Point mutations in an antibody Fv modelled against a bacterial CarD-like protein

The surface covered by the binder lies mainly along a helix near the C-terminus of the target and the loop that follows it. The target is a bacterial CarD-like/TRCF RNAP-interacting domain-containing protein. All structures and binding effects here are predictions from modelled interfaces, and none is measured.

Target sequence: MFKVGEYVVYGMNGVCRVEEIGPMPLSGMDSDKIYYTLLPLYTKGSTVFTPVDNKKVKIRSVISKKQALELMDEMPDVEEIEVVDDKKRELAYKEALKSCDCREWMRIINTVYKRKEERQAQGKKMSACDERYLKQAQDSLFGEFAISLRIEKNEVEDYMEQRSNLKEMAPAS

Starting Fv: VH: EVQLVESGGGLVQPGGSLRLSCAASGFTLSDYRMNWVRQAPGKGLEWVGFIRSKRYGETTEYSTSVKGRFTISRDNSKNTLYLQMNSLRAEDTAVYYCARPGRKSDKEFWGQGTLVTVSS VL: DIQMTQSPSSLSASVGDRVTITCRASSSGFFLHWYQQKPGKAPKLLIYDASKLQSGVPSRFSGSGSGTDYTLTISSLQPEDFATYYCQQSSSKSVTFGQGTKLEIK

Predicted starting complex, target first:
């Protein structure tokens, strides 16, 4: 059970802070159920209320600093989503966001960057679908890394770049 | 073989402009964060600014002493980094270096520097 | 911006001496590096990420520290070690060098 003040990842909302735990504060709701009151940090939207025993939407703690660093090191090697059909690709993006799995979010980002380069070579702009899902995946992934590293979200990409350079300086073992 | 060669330094009057070039060979410039660092005669090192790699959006950051006057750019087709310096002042007189971070068995590389003198 | 205060500003020492140079930051959240510079030459990276030795740098050089306090140590000075040493922070918004420590022969 999560605690007030704890950071969690909640479905497609990404990183949230647990603001309150208790009976639903609004009238007309089941007063015997206990809810988390979650505040999304990096996505637009109002406070989210979810039962503590909710099984429909995935919720988990934010990963550790060690886990975040390991994932950053893995990111260049994370597989792209191999789907050519536009509707099937969007469904795959949605499922990856809902999974709350950082590697799945990386797959979205890597896929969109590859598609962006391919489309630029054809004189085409990035699709609206790719732009939307890239932003959501980045908000979730970099938002979580920001909490794990105790830095601002807008500092995460720079941190990743500098870490990538430092890792390449290390001697081979 | 990795090489960085700065050029474009010289004598310029206060208020003038100058563009420095840093020609890179032996590696792909756009894969790296690149720094400009300067050193006034007899003084310590001063960071001027950097440009991030292409993967991280090629965004730039500048020291407060040059922000608004200097612009870092690169031309990936020529594998060349630039520093555009405008509204030059006497305190901008320095040797200017470009620098590339190290990778694996490769060390960090610095150019030999190019001298900019701002004087009437 | 993160300010880097390096101490001492100059130091006289003899070949064989153990030398310690310190660097203090005004805040945290950066990568720390140590550089050596000889007159008329570009700086040379010695230590990266606080404690990691750059390839080709002698093992008598070592770095330690975390957060806001960092130390470069030369365990047994050699004639070629007389130079100016800089710490450098690298963060998302800026890079800052310490003011330098000139290490001179006694």
């Amino acid at each position: 059970m999560f605690k007030v003040g704890e950071y969690v990842v909640y479905g497609m909302n990404g990183v949230c802070r647990v603001e309150e735990i208790g009976p639903m504060p609004l009238s007309g709701m089941d007063s015997d159920k206990i809810y988390y009151t979650l505040l999304p940090l990096y996505t637009k939207g109002s406070t989210v209320f979810t039962p503590v025993d909710n099984k429909k939407v995935k919720i988990r703690s934010v990963i550790s600093k060690k886990q975040a660093l390991e994932l950053m090191d893995e990111m260049p090697d994370v597989e792209e989503i191999e789907v050519v059909d536009d509707k099937k690709r969007e469904l795959a993006y949605k499922e990856a966001l809902k999974s709350c799995d950082c590697r799945e979010w990386m797959r979205i980002i890597n896929t969109v960057y590859k598609r962006k380069e391919e489309r630029q070579a054809q004189g085409k702009k990035m699709s609206a679908c790719d732009e939307r899902y890239l932003k959501q995946a980045q908000d979730s992934l970099f938002g979580e890394f920001a909490i794990s590293l105790r830095i601002e979200k807008n500092e995460v990409e720079d941190y990743m770049e500098q870490r990538s350079n430092l890792k390449e300086m290390a001697p081979a073992s | 073989e990795v090489q960085l060669v700065e050029s474009g330094g010289g004598l310029v009057q206060p208020g003038g402009s100058l563009r420095l070039s840093c020609a890179a060979s032996g590696f792909t410039l756009s894969d790296y964060r690149m720094n400009w660092v300067r050193q006034a005669p007899g003084k310590g090192l001063e960071w001027v600014g950097f440009i991030r790699s292409k993967r991280y959006g090629e965004t730039t950051e500048y020291s407060t002493s040059v922000k608004g006057r200097f612009t870092i750019s690169r031309d990936n087709s020529k594998n060349t980094l630039y520093l555009q310096m405008n509204s030059l002042r006497a305190e901008d007189t320095a040797v200017y270096y470009c620098a590339r971070p190290g990778r694996k068995s490769d060390k960090e590389f610095w150019g030999q520097g190019t001298l900019v003198t701002v004087s009437s | 911006d993160i300010q880097m205060t390096q101490s001492p500003s100059s130091l006289s020492a003899s070949v064989g001496d153990r030398v310690t140079i310190t660097c203090r930051a005004s805040s945290s959240g950066f990568f720390l590096h140590w550089y050596q510079q000889k007159p008329g030459k570009a700086p040379k990276l010695l230590i990266y990420d606080a404690s990691k030795l750059q390839s080709g740098v002698p093992s008598r050089f070592s770095g330690s520290g975390s957060g806001t306090d960092y130390t470069l140590t030369i365990s047994s000075l050699q004639p070629e070690d007389f130079a100016t040493y800089y710490c450098q922070q690298s963060s998302s918004k800026s890079v800052t060098f310490g003011q330098g420590t000139k290490l001179e022969i006694k």

Binder residues are marked HC (heavy chain) or LC (light chain) and numbered sequentially along each chain. Unmarked residues belong to the target. Each variant is built on, and compared with, the baseline, meaning the best design so far.

Variant 1 mutates LC leucine 32 to phenylalanine in CDR-L1. The starting design has no reliable pose, so the leucine's contacts are unknown. The mutation greatly raises predicted affinity, and this variant becomes the baseline. LC Phe32 makes no consistent contact with the target, so any benefit is probably indirect, perhaps through support of its loop.

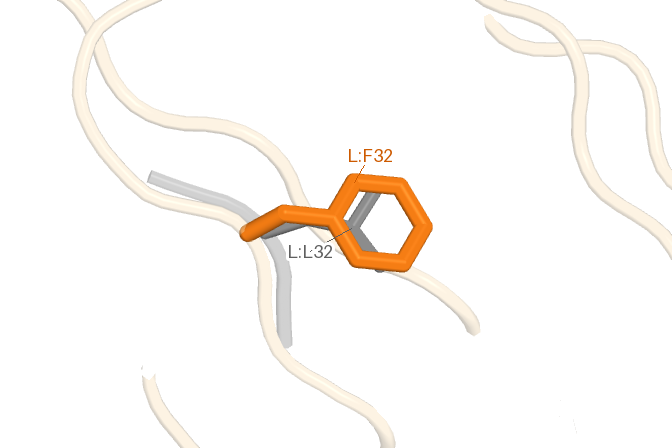
LC leucine 32 to phenylalanine, with the old side chain gray and the new one orange; target residues, blue in these close-ups, are too distant to appear here. In every panel, a dashed line is a polar contact in that particular model; the discussion ignores those that don't recur across predictions.

Variant 2 changes HC arginine 55 to histidine and HC aspartate 106 to serine. The arginine grazes Met75, Asn110 and Tyr113, and the aspartate grazes Met169. Predicted binding comes out weaker than for the baseline. HC His55 rests against Tyr113 alone, while HC Ser106 brushes Glu168 and Met169. These small changes do not clearly explain the loss.

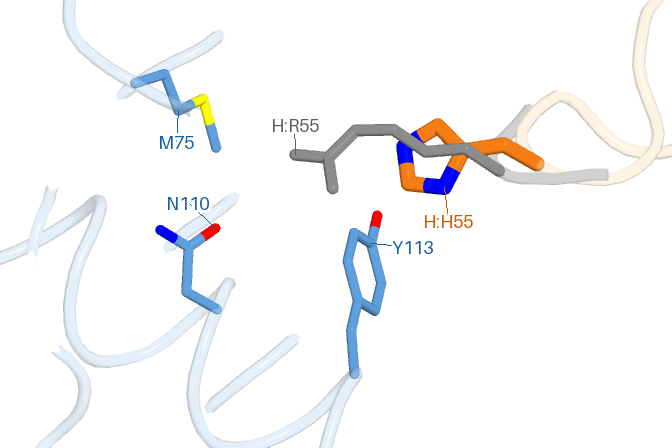
HC arginine 55 to histidine, with target Met75, Asn110 and Tyr113.

Variant 3 changes HC serine 105 to glycine and HC glutamate 108 to leucine, both in CDR-H3. The serine shares a backbone-to-backbone hydrogen bond with Glu168, and the glutamate has no lasting contact. The predicted direction of binding is upward, and both mutations are kept. Neither new residue holds on to the target. Elsewhere, LC Phe30 now packs against Asp158 and LC Ser92 hydrogen-bonds to it, while HC Arg103 loses its salt bridge to Glu168 and LC Asp49 leaves Leu166. A more flexible, less acidic loop may let the Fv settle better on the acidic helix.

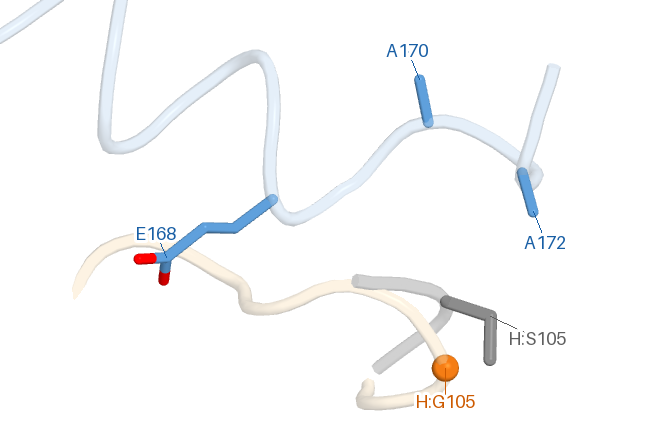
HC serine 105 to glycine, with target Glu168, Ala170 and Ala172.

Variant 4 changes HC proline 101 to phenylalanine and HC lysine 104 to glutamine. The proline lies against Asn165 and the lysine against Glu168. With these mutations introduced, binding is expected to improve, and both enter the baseline. HC Phe101 only skims Asn165 and Leu166, HC Gln104 packs against Met169, and HC Arg103 regains its salt bridge to Glu168. The restored charge pair may contribute, although neither mutation can be credited alone.

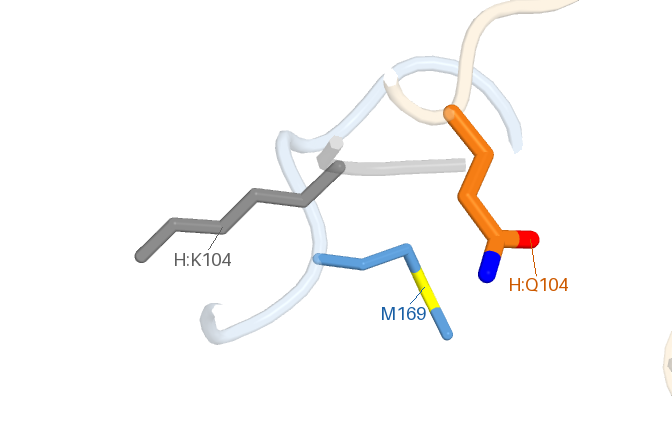
HC lysine 104 to glutamine beside target Met169, with the old binder superposed on the new pose.

Variant 5 changes LC serine 90 to proline and LC lysine 93 to tyrosine in CDR-L3. The serine lightly touches Gln162, and the lysine has no stable partner. The pair lowers predicted affinity. LC Pro90 still grazes Gln162, and LC Tyr93 just reaches Asn154. HC Arg103 gains a hydrogen bond to the Leu166 backbone, but LC Ser92 no longer packs against Glu155, suggesting a slightly altered CDR-L3.

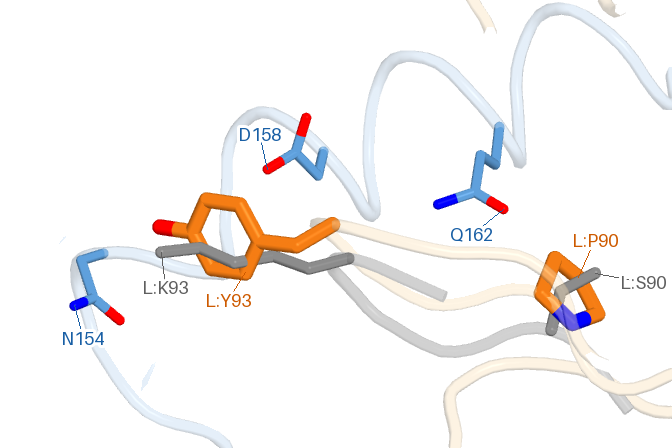
LC serine 90 to proline and LC lysine 93 to tyrosine, with target Asn154, Asp158 and Gln162.

Variant 6 changes HC glycine 102 to glutamine and LC phenylalanine 30 to arginine. The glycine skims Asn165 and Leu166, while the phenylalanine lies across Ile151, Glu155, Asp158 and Tyr159. Modelled binding comes out much weaker than for the baseline. HC Gln102 packs against Ser164 and Asn165 and hydrogen-bonds to the Ser164 backbone. LC Arg30 keeps Ile151 and Tyr159 and forms a salt bridge with Glu155. However, HC Tyr32 and HC Arg33 lose their hold on Asn165, and LC Ser92 loses Glu155. Crowding at the former glycine, or a charge on a partly hydrophobic patch, could outweigh the new bonds.

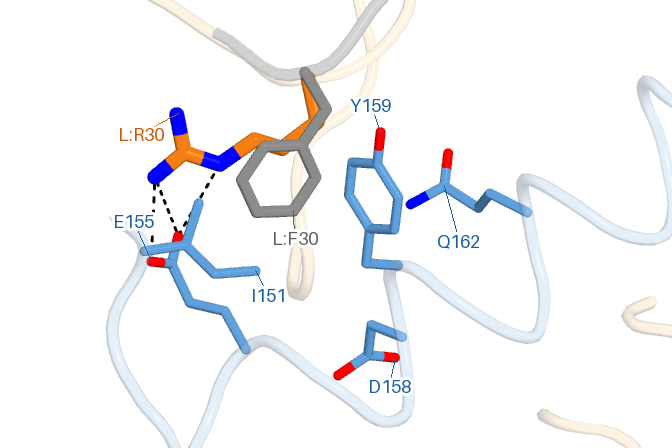
LC phenylalanine 30 to arginine, with target Ile151, Glu155, Asp158, Tyr159 and Gln162.

Variant 7 changes HC arginine 55 to leucine and HC arginine 103 to aspartate. The first lightly touches Met75 and Asn110, and the second pairs with Glu168. Predicted binding moves downward. HC Leu55 has no steady contact, and HC Asp103 merely brushes Met169. HC Tyr32 gains a hydrogen bond to Glu168 and LC Tyr48 meets Met169, but HC Arg33 stops packing against Glu161. Losing the salt bridge and two positive charges probably suits this acidic surface poorly.

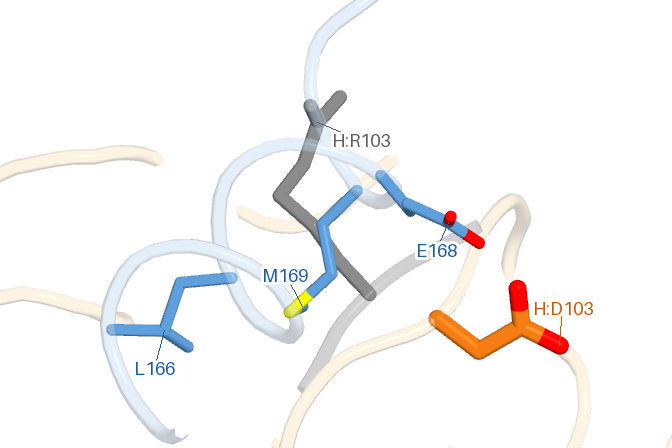
HC arginine 103 to aspartate, with target Leu166, Glu168 and Met169.

Variant 8 changes HC arginine 33 to asparagine and, in the framework, LC tyrosine 48 to glutamate. The arginine forms salt bridges with Asp158 and Glu161, packs against Glu161 and Gln162, and makes a backbone hydrogen bond with Asn165. The tyrosine has no persistent contact. With this pair introduced, binding is expected to weaken. HC Asn33 keeps the Glu161 packing and the Asn165 bond, and LC Glu48 reaches Leu166. HC Arg52 loses its packing against Glu161, and HC Arg103 its link to Glu168. The likely cost is the missing salt bridges, since asparagine is short and neutral.

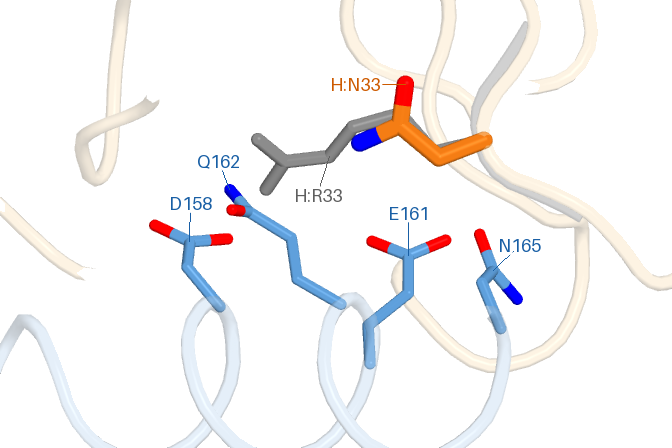
HC arginine 33 to asparagine, with target Asp158, Glu161, Gln162 and Asn165.

Variant 9 changes HC tyrosine 56 to phenylalanine and LC serine 92 to phenylalanine. The tyrosine rests on Glu157 and Glu161. The serine rests on Glu155 and Asp158 and hydrogen-bonds to the latter. These mutations reduce computed affinity. Both rings keep the earlier packing partners, but LC Phe92 has no hydroxyl to offer Asp158. LC Phe30 also loses Ile151 and Asp158, and HC Arg33 loses its Asn165 bond, so the added bulk may be displacing neighbors.

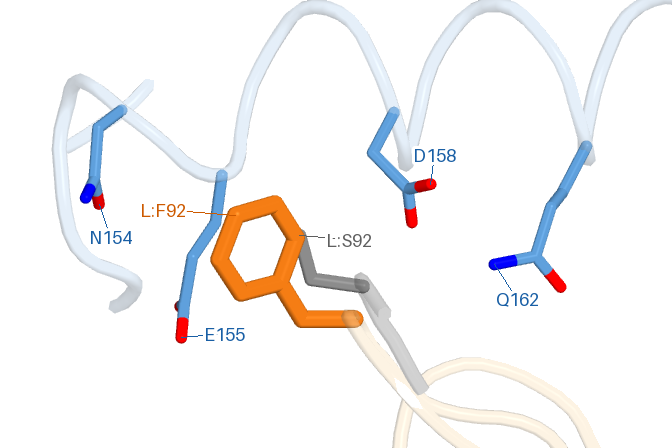
LC serine 92 to phenylalanine, with target Asn154, Glu155, Asp158 and Gln162.

Variant 10 changes LC phenylalanine 31 to leucine and LC lysine 93 to aspartate. The phenylalanine sits against Tyr159, Gln162, Arg163 and Leu166, while the lysine has no stable partner. Predicted binding comes out far weaker than for the baseline. The pose shifts, and neither new residue keeps a contact. LC Phe30 loses Ile151, and LC Ser92 loses its Glu155 packing and Asp158 bond. Leucine may be unable to replace the broad ring, though the added negative charge could also matter.

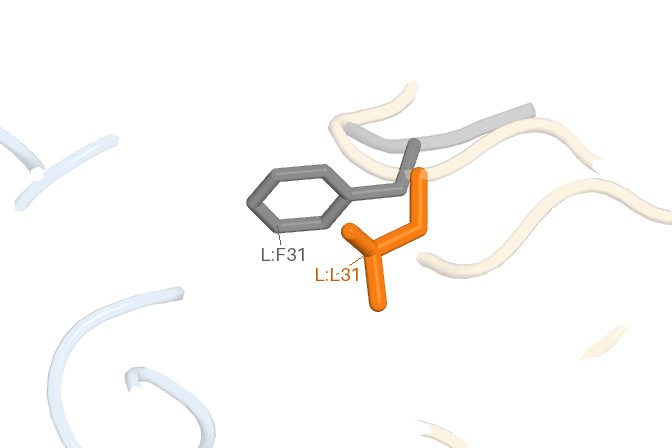
LC phenylalanine 31 to leucine, with the old binder superposed on the new pose and no target residue near enough to draw.

Variant 11 changes only HC arginine 33 to histidine, at the residue that bridges Asp158 and Glu161 and also contacts Gln162 and Asn165. The predicted direction is downward. HC His33 retains only the packing against Glu161, which HC Arg52 again loses. This single mutation supports the inference that the site needs arginine's reach and charge.

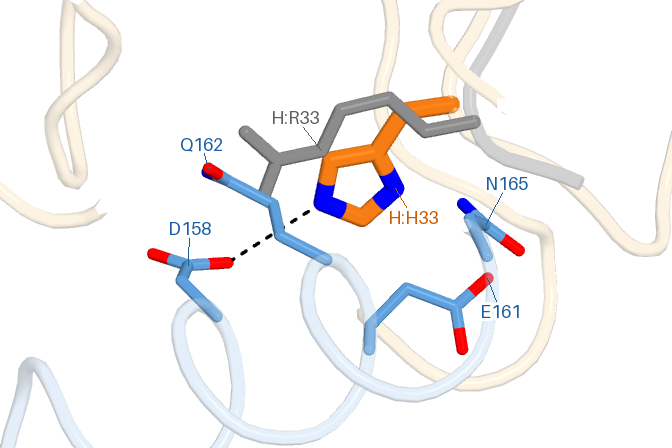
HC arginine 33 to histidine, with target Asp158, Glu161, Gln162 and Asn165.

Variant 12 changes HC glycine 102 to tyrosine and LC serine 91 to asparagine. The glycine skims Asn165 and Leu166, and the serine makes a backbone hydrogen bond with Gln162. Binding is expected to weaken with these mutations. HC Tyr102 packs against Asn165, and LC Asn91 preserves the bond. The contacts offer no clear cause, although both replacements of this glycine accompany a loss.

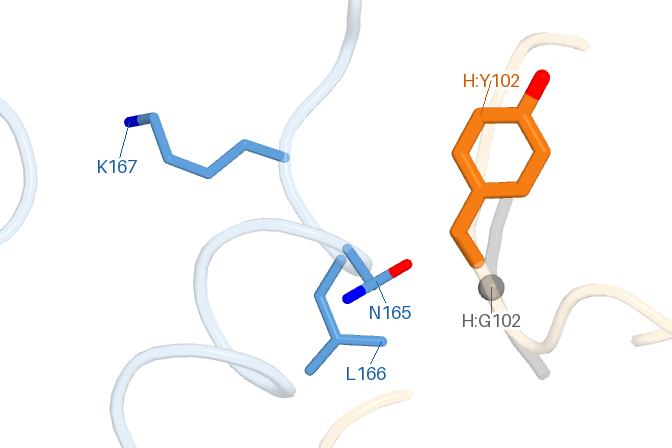
HC glycine 102 to tyrosine, with target Asn165, Leu166 and Lys167.

Variant 13 changes LC serine 90 to aspartate, at a position that only grazes Gln162. The mutation sharply lowers predicted affinity, and no reliable pose remains. A carboxylate here may disturb CDR-L3 or be repelled by the acidic helix, which would fit the smaller loss in the variant with uncharged proline.

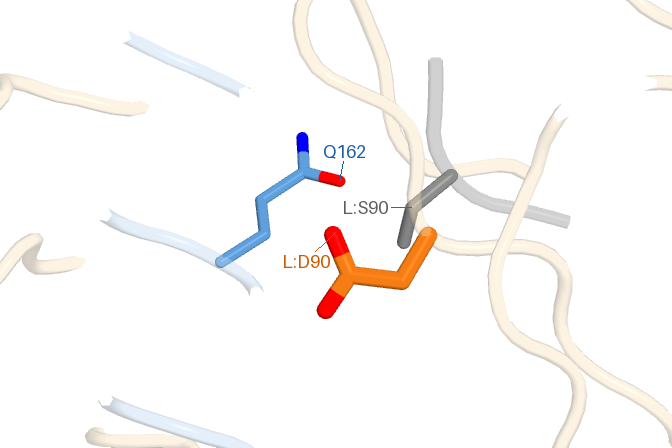
LC serine 90 to aspartate, with target Gln162.

Variant 14 changes LC phenylalanine 30 to leucine and LC serine 91 to threonine. The phenylalanine covers Ile151, Glu155, Asp158 and Tyr159, and the serine makes its backbone bond with Gln162. Predicted binding comes out about equal to the baseline, which is retained. Both new residues keep these contacts, suggesting that conservative replacements fit here. HC Arg103 gains a bond to the Leu166 backbone, while LC Ser92 loses Glu155 and LC Lys52 comes near the like-charged Arg163.

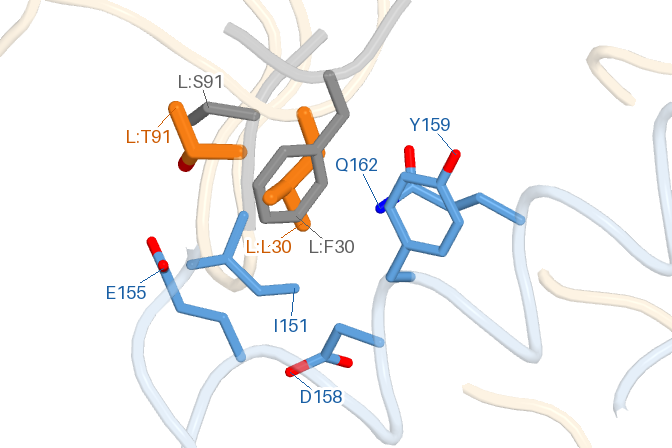
LC phenylalanine 30 to leucine and LC serine 91 to threonine, with target Ile151, Glu155, Asp158, Tyr159 and Gln162.

The best design overall is variant 4, which carries LC Phe32 together with HC Phe101, Gln104, Gly105 and Leu108. Its interface is modelled with confidence, and its predicted binding is far stronger than that of the starting Fv.

Final Fv: VH: EVQLVESGGGLVQPGGSLRLSCAASGFTLSDYRMNWVRQAPGKGLEWVGFIRSKRYGETTEYSTSVKGRFTISRDNSKNTLYLQMNSLRAEDTAVYYCARFGRQGDKLFWGQGTLVTVSS VL: DIQMTQSPSSLSASVGDRVTITCRASSSGFFFHWYQQKPGKAPKLLIYDASKLQSGVPSRFSGSGSGTDYTLTISSLQPEDFATYYCQQSSSKSVTFGQGTKLEIK

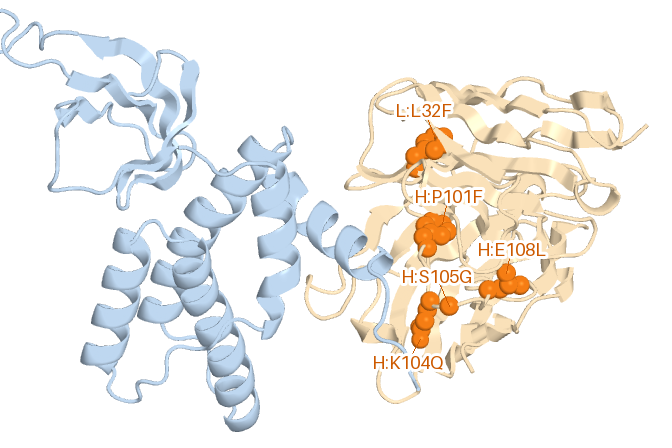
The final complex, with the target pale blue, the binder pale orange and side chains that differ from the start as orange spheres.

The predictions favor a binder that meets the target's acidic residues with positive charges and hydrogen bonds. HC Arg33 pairs with Asp158 and Glu161, HC Arg52 with Asp158, and HC Arg103 with Glu168, while small hydroxyl residues, HC Ser53 and LC Ser92, bond to Glu161 and Asp158 respectively. HC Tyr32, HC Tyr56, HC Gln104 and LC His33 add packing around them. The less polar patch from Ile151 through Tyr159 to Leu166 appears to suit an aromatic ring at LC 31 and a hydrophobic side chain, phenylalanine or leucine, at LC 30. Phenylalanine is also favored at LC 32, despite its lack of steady contact.

The clearest changes to avoid, by these predictions, are aspartate at LC 90 and loss of the arginine at HC 33. Paired mutations argue more tentatively against bulk at HC 102 or LC 92, arginine at LC 30, leucine at LC 31, and added acidic residues near the interface.